# Fitting a helical minibinder to a pentapeptide repeat protein

Our target is a bacterial pentapeptide repeat-containing protein, and our starting design is a helical minibinder of 94 residues. All structures and binding effects here are predicted by computation, not measured.

Target sequence: MSEPMDKQQIETILDLHRKWLYDEPGGERANLRGANLWGANLEGANLRDANLRGANLRGANLWGANLEGANLEGANLRGANLWGANLEGANLEGANLRGANLW

Starting design: SGEDDEIEKRRNKLEIAENSKQAERMIPKLYKFFAAAKTKEEKQDVLDQAEHLHERFSGLAEKFKKAEGGEILEKYKKEIAEAVAKLRAALAKV

In silico complex, binder last:
């Protein structure tokens, strides 16, 4: 239960989120509230408007990800790679960005 | 069925549009951050990002090669290749 989410769990959530973003049947906005995404590979992921409140994203690869409008309140982004990520409109209140690569 | 074809075409259009926005966001950053970088190591890091972006768009251009509107990804691939060449040449002078 406290182990990081595996690749298949992440892909399933992102597939449903993509459908939600594209207004396709069966879509569901990503709910990753409190999720353990330690070290996850989220390169280029479209996480626009996703709920990542309190998520553990320590060391995650978010290179080029779209996080526009995402809720990252209280998220742990320590050491995450956010180079080229779109954070416009994201809620970063209380987020830990120590050591994150934000270029 | 015709419905599945329409869903796939719309999905491709939206994915092409999303990736186009990524290129439009990241290409200017390559030039801006390279110019702002203070050390050769920092400039090399930007060049590494440019080369990674080119590899990504090479894959995207191939993935959407036959999709309607996919030709714009080839345009971005070429723009990124030009950026890589310019940054590499500039780094050689540092």
């Amino acid at each position: 239960m406290s182990e990081p989410m595996d690749k298949q769990q992440i892909e399933t959530i992102l597939d449903l989120h993509r459908k939600w973003l594209y207004d396709e049947p069966g879509g569901e906005r990503a709910n990753l509230r409190g999720a353990n995404l330690w070290g996850a590979n989220l390169e280029g992921a479209n996480l626009r408007d996703a709920n990542l409140r309190g998520a553990n994203l320590r060391g995650a690869n978010l290179w080029g990800a779209n996080l526009e409008g995402a809720n990252l309140e209280g998220a742990n982004l320590r050491g995450a790679n956010l180079w080229g990520a779109n954070l416009e409109g994201a809620n970063l209140e209380g987020a830990n960005l120590r050591g994150a690569n934000l270029w | 069925s015709g419905e599945d074809d329409e869903i796939e075409k719309r999905r491709n259009k939206l994915e092409i549009a999303e990736n186009s926005k990524q290129a439009e966001r990241m290409i200017p950053k390559l030039y801006k951050f390279f110019a702002a970088a203070k050390t050769k190591e920092e400039k090399q890091d930007v060049l590494d990002q440019a080369e990674h972006l080119h590899e990504r768009f090479s894959g995207l251009a191939e993935k959407f090669k036959k999709a309607e509107g996919g030709e714009i990804l080839e345009k971005y691939k070429k723009e990124i290749a030009e950026a890589v060449a310019k940054l590499r040449a500039a780094l050689a002078k540092v």

The binder's first helix runs from the target's Tyr22 past Asn66 to a row of loop tryptophans: Trp63, Trp83 and Trp103. Its second helix lies against Glu43, Trp63 and Trp83. Each trial mutates the best design so far, called the parent.

## 1. Position 56

Problem: Binder Arg56, on the second helix, only grazes the target's Gly44 and Trp63. What does Arg56 to Tyr do?

Solution: The modelled interface improves, and this variant becomes the parent. Tyr56 packs against target Glu43 and Trp63, although binder Glu18 loses touch with target Asn46. A flat ring probably covers this patch better than a flexible, charged chain.

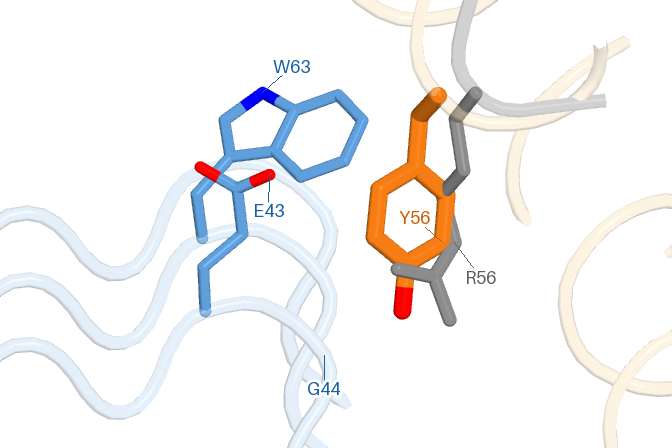
Arg56 to Tyr beside Glu43, Gly44 and Trp63, with the old side chain gray, the new one orange and target residues blue. In every panel, a dashed line is a polar contact in that particular model; the text goes by what most predictions agree on, which may be fewer bonds.

## 2. Position 29

Problem: Binder Lys29, on the first helix, brushes target Trp83, Gly84 and Trp103. How does Lys29 to Asn fare?

Solution: It ranks far lower, and the model finds no reliable binding pose. Such light contacts hardly explain that, though asparagine is shorter, uncharged and less comfortable in a helix.

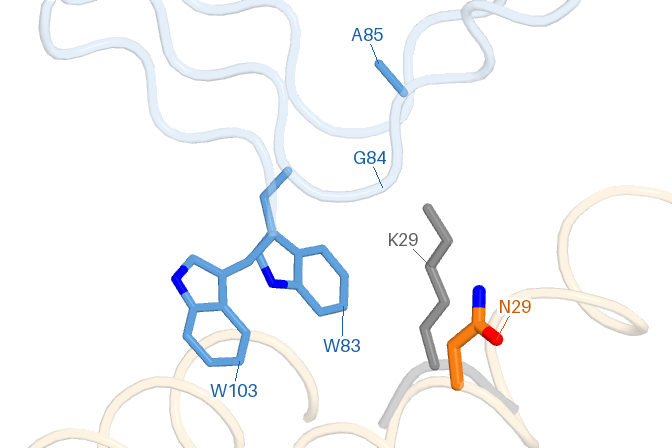
Lys29 to Asn, overlaid on the parent's pose near target Trp83, Gly84 and Trp103.

## 3. Positions 7, 11 and 15

Problem: Binder Ile7 touches target Glu24. Binder Arg11 and Glu15 both rest on target Tyr22 and form salt bridges to Glu24 and Arg18, respectively. What follows from Ile7 to Val, Arg11 to Tyr and Glu15 to Ala?

Solution: The calculation strongly disfavors the set. Val7 and Ala15 make no lasting contact, and Tyr11 leans on target Arg18. Binder Arg10 picks up a salt bridge to Glu24, apparently too little to replace the lost packing and charge pairs.

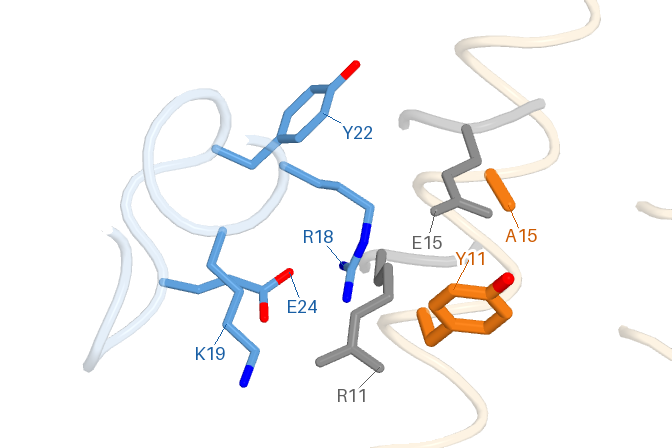
Arg11 to Tyr and Glu15 to Ala near target Arg18, Tyr22 and Glu24.

## 4. Positions 14 and 30

Problem: Binder Leu14 sits against target Tyr22, and binder Leu30 against Trp83. What about Leu14 to Val with Leu30 to Trp?

Solution: By the model, binding is much less likely, with no dependable pose. Valine may fall short of its partner, or tryptophan may crowd its own.

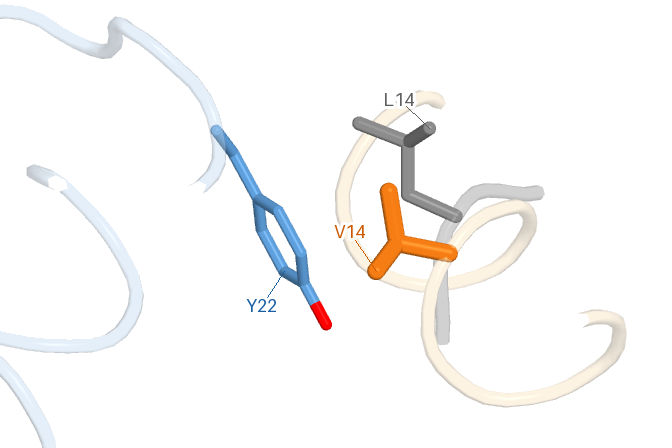
Leu14 to Val, overlaid on the parent's pose beside target Tyr22.

## 5. Position 18

Problem: Binder Glu18 hydrogen-bonds to target Asn66. What happens with Glu18 to Arg?

Solution: This is expected to hurt badly, and the placement becomes uncertain. The mutation removes a hydrogen-bond acceptor and brings positive charge toward the target's Arg18 and Arg48, which may repel it.

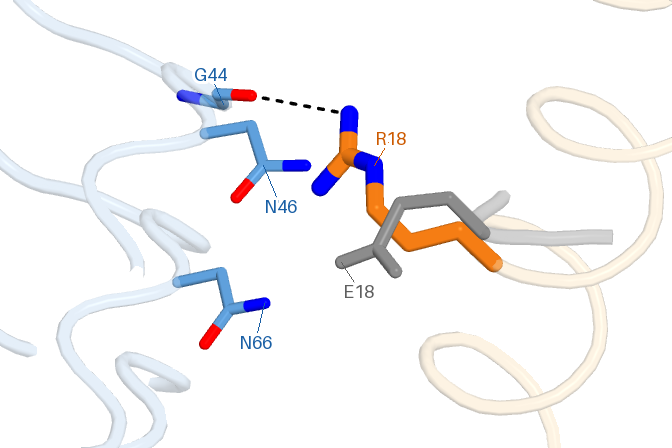
Glu18 to Arg near target Gly44, Asn46 and Asn66.

## 6. Position 14

Problem: Binder Leu14 contacts target Tyr22. How does its isomer compare, in Leu14 to Ile?

Solution: The variant ranks lower. Ile14 still meets Tyr22, but binder Arg10 loses its hydrogen bond to that residue's backbone, and binder Glu18 its bond to Asn66. Branching close to the backbone may nudge the helix out of position.

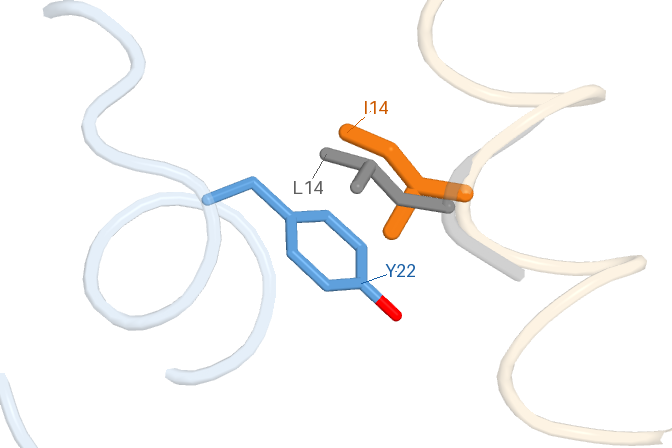
Leu14 to Ile beside target Tyr22.

## 7. Positions 14 and 52

Problem: Binder Leu14 lies on target Tyr22, while binder His52 hydrogen-bonds to Glu43 and packs against Trp63. What do Leu14 to Arg and His52 to Arg bring?

Solution: The modelled interface deteriorates sharply, leaving no convincing pose. Arginine could in principle pair with Glu43, but long, charged chains may fit poorly against these aromatic rings. Either mutation could be responsible.

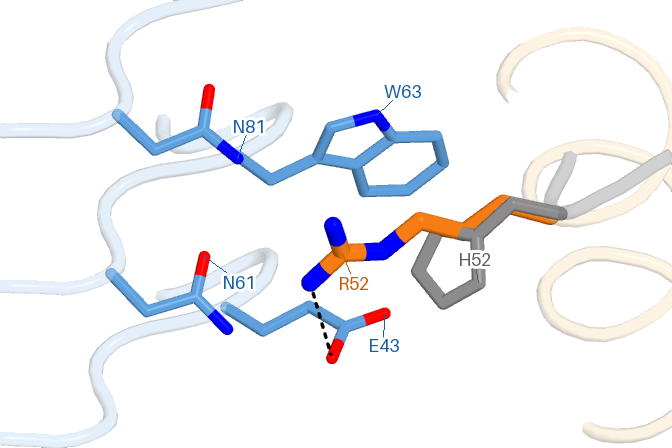
His52 to Arg near target Glu43, Asn61, Trp63 and Asn81.

## 8. Positions 15, 26 and 33

Problem: Binder Glu15 touches target Arg18 and Tyr22, Met26 nestles among target Trp63, Gly64, Trp83 and Gly84, and Phe33 meets target Trp83 and Trp103. How do Glu15 to Pro, Met26 to Phe and Phe33 to Tyr fare?

Solution: Together they rank far lower, without a trustworthy pose. Proline tends to break helices, and a rigid phenylalanine may not fit where methionine can bend.

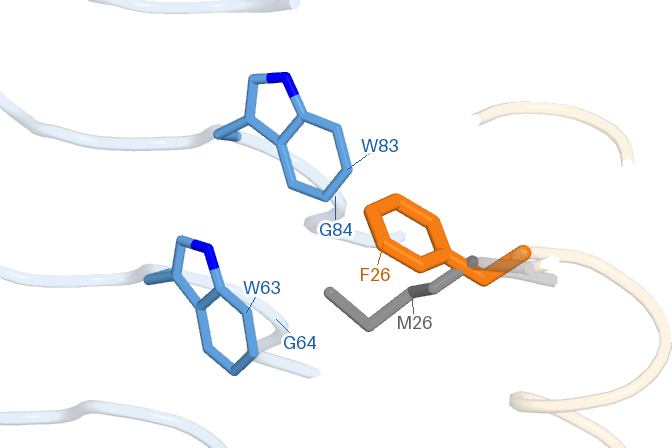
Met26 to Phe, overlaid on the parent's pose among target Trp63, Gly64, Trp83 and Gly84.

## 9. Position 53

Problem: Binder Leu53 rests on target Trp63. What is the effect of Leu53 to Ile?

Solution: The calculation heavily disfavors it. Ile53 reaches both Trp63 and Trp83, but binder Met26 leaves target Gly64 and binder Glu15 loses its salt bridge. The altered branching may shift how the helices sit, though the contacts barely account for so large a drop.

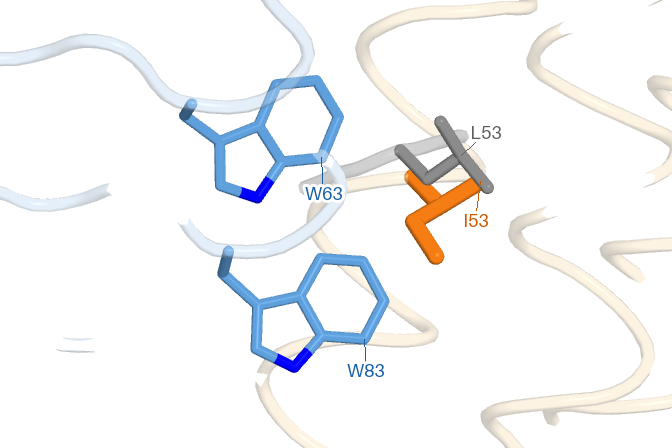
Leu53 to Ile beside target Trp63 and Trp83.

## 10. Positions 52 and 56

Problem: Binder His52 and Tyr56 both contact target Glu43 and Trp63. What about His52 to Met with Tyr56 to Trp?

Solution: The pair is expected to hurt. Both keep Trp63, and Trp56 adds Gly44, but Met52 loses the hydrogen bond to Glu43. Binder Glu18 also trades target Asn66 for Arg48 and Tyr22. Extra packing may not repay the lost hydrogen bonds.

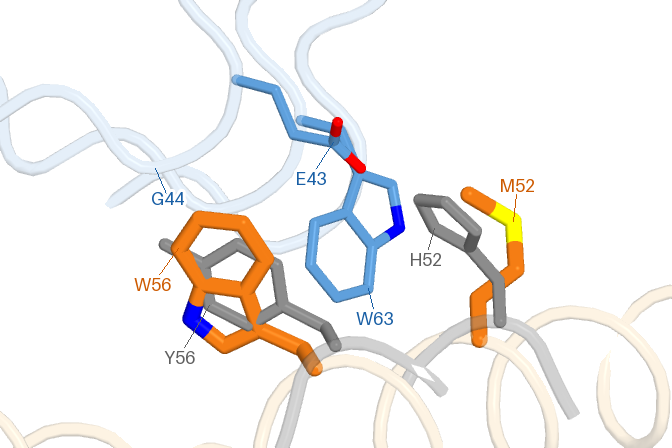
His52 to Met and Tyr56 to Trp near target Glu43, Gly44 and Trp63.

## 11. Positions 7, 15 and 52

Problem: Binder Ile7 touches target Glu24, Glu15 pairs with target Arg18, and His52 bonds to target Glu43. What comes of Ile7 to Val, Glu15 to Thr and His52 to Arg?

Solution: Binding becomes far less likely by the model, which cannot settle on a pose. Arg52 recurs from trial 7, making it a suspect, but threonine also gives up a salt bridge.

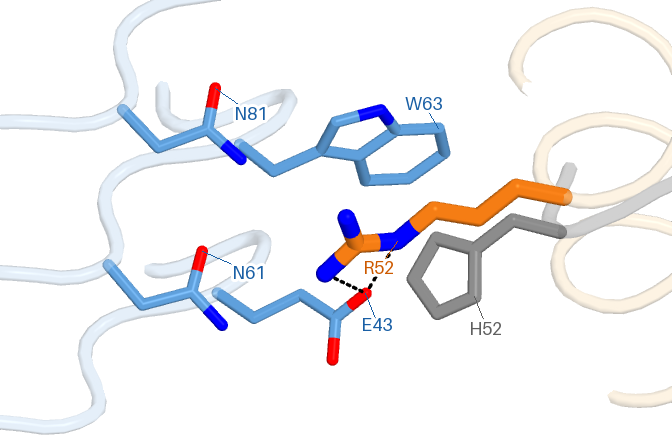
His52 to Arg with target Glu43, Asn61, Trp63 and Asn81.

## 12. Positions 14, 15 and 33

Problem: Binder Leu14 and Glu15 lie against target Tyr22, and binder Phe33 against Trp83 and Trp103. How do Leu14 to Asn, Glu15 to Val and Phe33 to Tyr compare?

Solution: The design ranks lower. Tyr33 keeps both tryptophans, Asn14 keeps Tyr22 and bonds to target Glu24, and Val15 touches only target Arg18. Binder Arg10 and Arg11 lose their hold on Tyr22, and Arg11 its salt bridge, so the cost probably arises there.

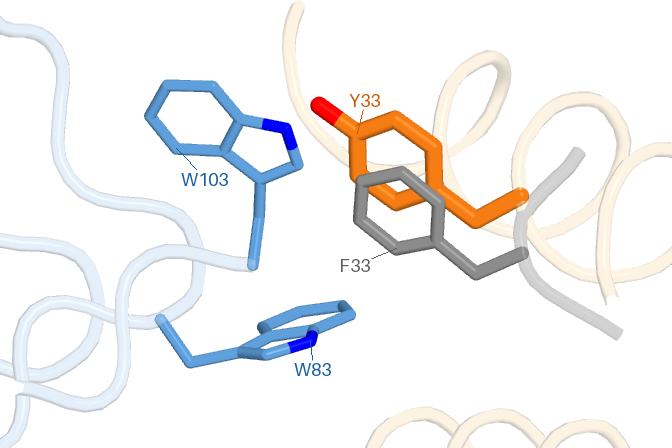
Phe33 to Tyr beside target Trp83 and Trp103.

## 13. Positions 33, 49 and 53

Problem: Binder Phe33 contacts target Trp83 and Trp103, Gln49 bonds to target Trp63 and touches Trp83, and Leu53 rests on Trp63. What do Phe33 to His, Gln49 to Asn and Leu53 to Phe do?

Solution: The calculation favors the trio, giving a new parent. His33 packs on Trp103 alone, Asn49 preserves glutamine's contacts, and Phe53 stays on Trp63. Elsewhere, binder Ile7 gains target Pro25, and binder Glu18 swaps Asn66 for Arg48. Ring-to-ring packing at 53 may help, but no mutation can be credited individually.

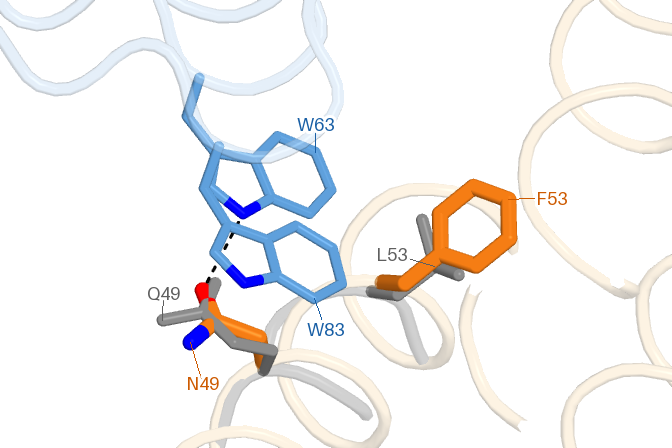
Gln49 to Asn and Leu53 to Phe beside target Trp63 and Trp83.

## 14. Positions 29 and 53

Problem: Binder Lys29 now lies on target Trp103, and binder Phe53 on Trp63. What about Lys29 to Tyr with Phe53 to Met?

Solution: The modelled interface deteriorates markedly. Tyr29 keeps Trp103 and Met53 spans Trp63 and Trp83, but binder Met26 loses Trp83 and binder Ile7 loses Pro25. As with isoleucine at 53, reaching Trp83 coincides with disturbing Met26, which may be the price.

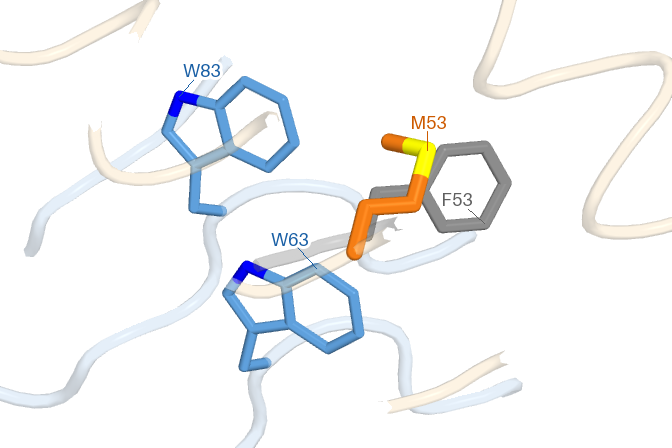
Phe53 to Met beside target Trp63 and Trp83.

## 15. Positions 52 and 56

Problem: Binder His52 bonds to target Glu43, and both it and Tyr56 pack against target Trp63. How do His52 to Leu and Tyr56 to Glu fare?

Solution: They rank far lower, with no well-defined pose. Leucine cannot supply the hydrogen bond, and glutamate puts a negative charge near Glu43, which probably repels it.

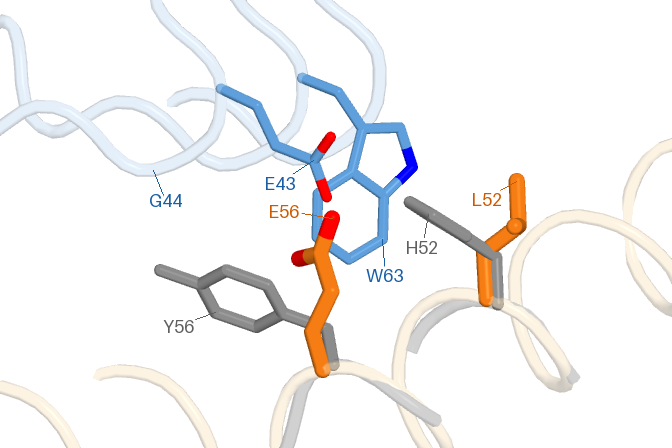
His52 to Leu and Tyr56 to Glu, overlaid on the parent's pose near target Glu43, Gly44 and Trp63.

## 16. Positions 29 and 30

Problem: Binder Lys29 touches target Trp103, and binder Leu30 touches Trp83. What follows from Lys29 to Trp and Leu30 to Tyr?

Solution: These are expected to hurt severely, and no reliable placement emerges. Two bulky neighbors may leave too little room for the target's own rings.

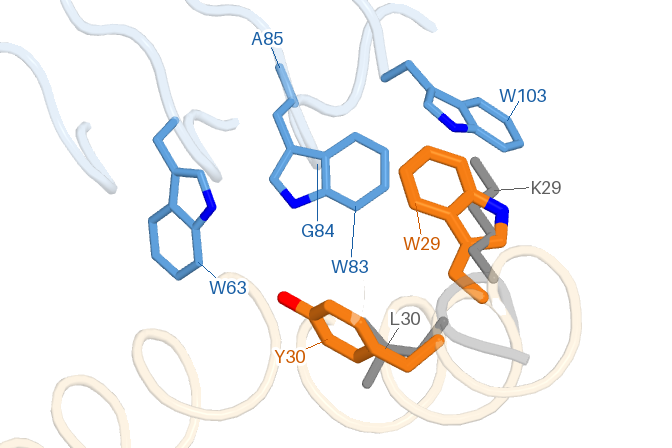
Lys29 to Trp and Leu30 to Tyr near target Trp83, Gly84 and Trp103.

## 17. Positions 19 and 81

Problem: Neither binder Asn19, on the first helix, nor Ala81, on the third, steadily touches the target. What do Asn19 to Tyr and Ala81 to Thr do?

Solution: The variant ranks higher and becomes the parent. Neither new residue makes steady contact, so any benefit is presumably indirect. Binder Glu18 returns from target Arg48 to Asn66, while binder Arg25 and Met26 regain target Gly64.

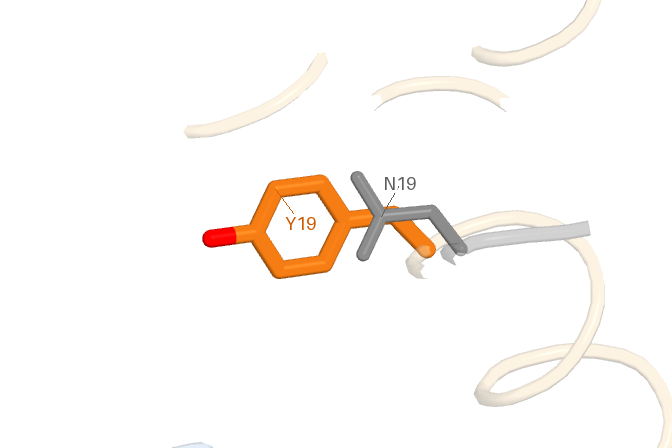
Asn19 to Tyr, with no target residue close enough to draw.

## What this target wants

The best design combines the mutations of trials 1, 13 and 17. It ranks far above the start, with a confidently predicted interface.

Final design: SGEDDEIEKRRNKLEIAEYSKQAERMIPKLYKHFAAAKTKEEKQDVLDNAEHFHEYFSGLAEKFKKAEGGEILEKYKKEITEAVAKLRAALAKV

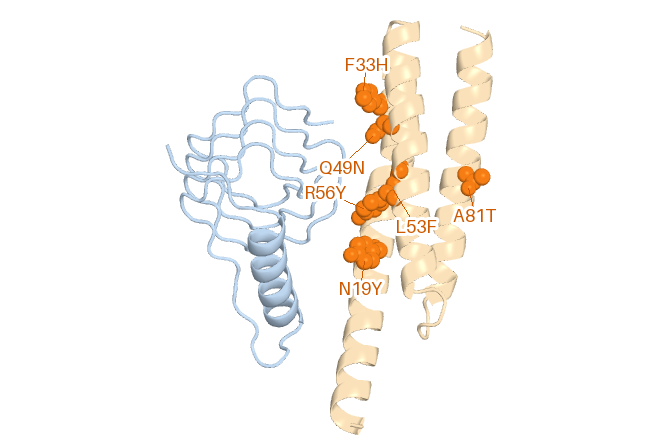
The final complex, with the target pale blue, the binder pale orange and mutated side chains as orange spheres.

The predictions favor close-fitting cover for the target's tryptophans. On the binder, that means flexible Met26, Leu30 against Trp83, slender Lys29 along Trp103, and the rings of Phe53 and Tyr56 on Trp63. Of these, only Tyr56 was introduced alone.

Polar partners complete the modelled fit. Binder His52 bonds to target Glu43, Asn49 to Trp63, His33 to Trp83 and Trp103, and Glu18 to Asn66, while binder Gln22 and Arg25 bond to the backbone of the target's loop glycines. Around target Tyr22, the model prefers binder Leu14 flanked by charged Arg11 and Glu15.

In the binder, the predictions argue against isoleucine at 14 or 53, asparagine at 29 and arginine at 18. With less certainty, because these changes came in groups, they also disfavor large rings at 26, 29 or 30, replacing His52, and negative charge at 56.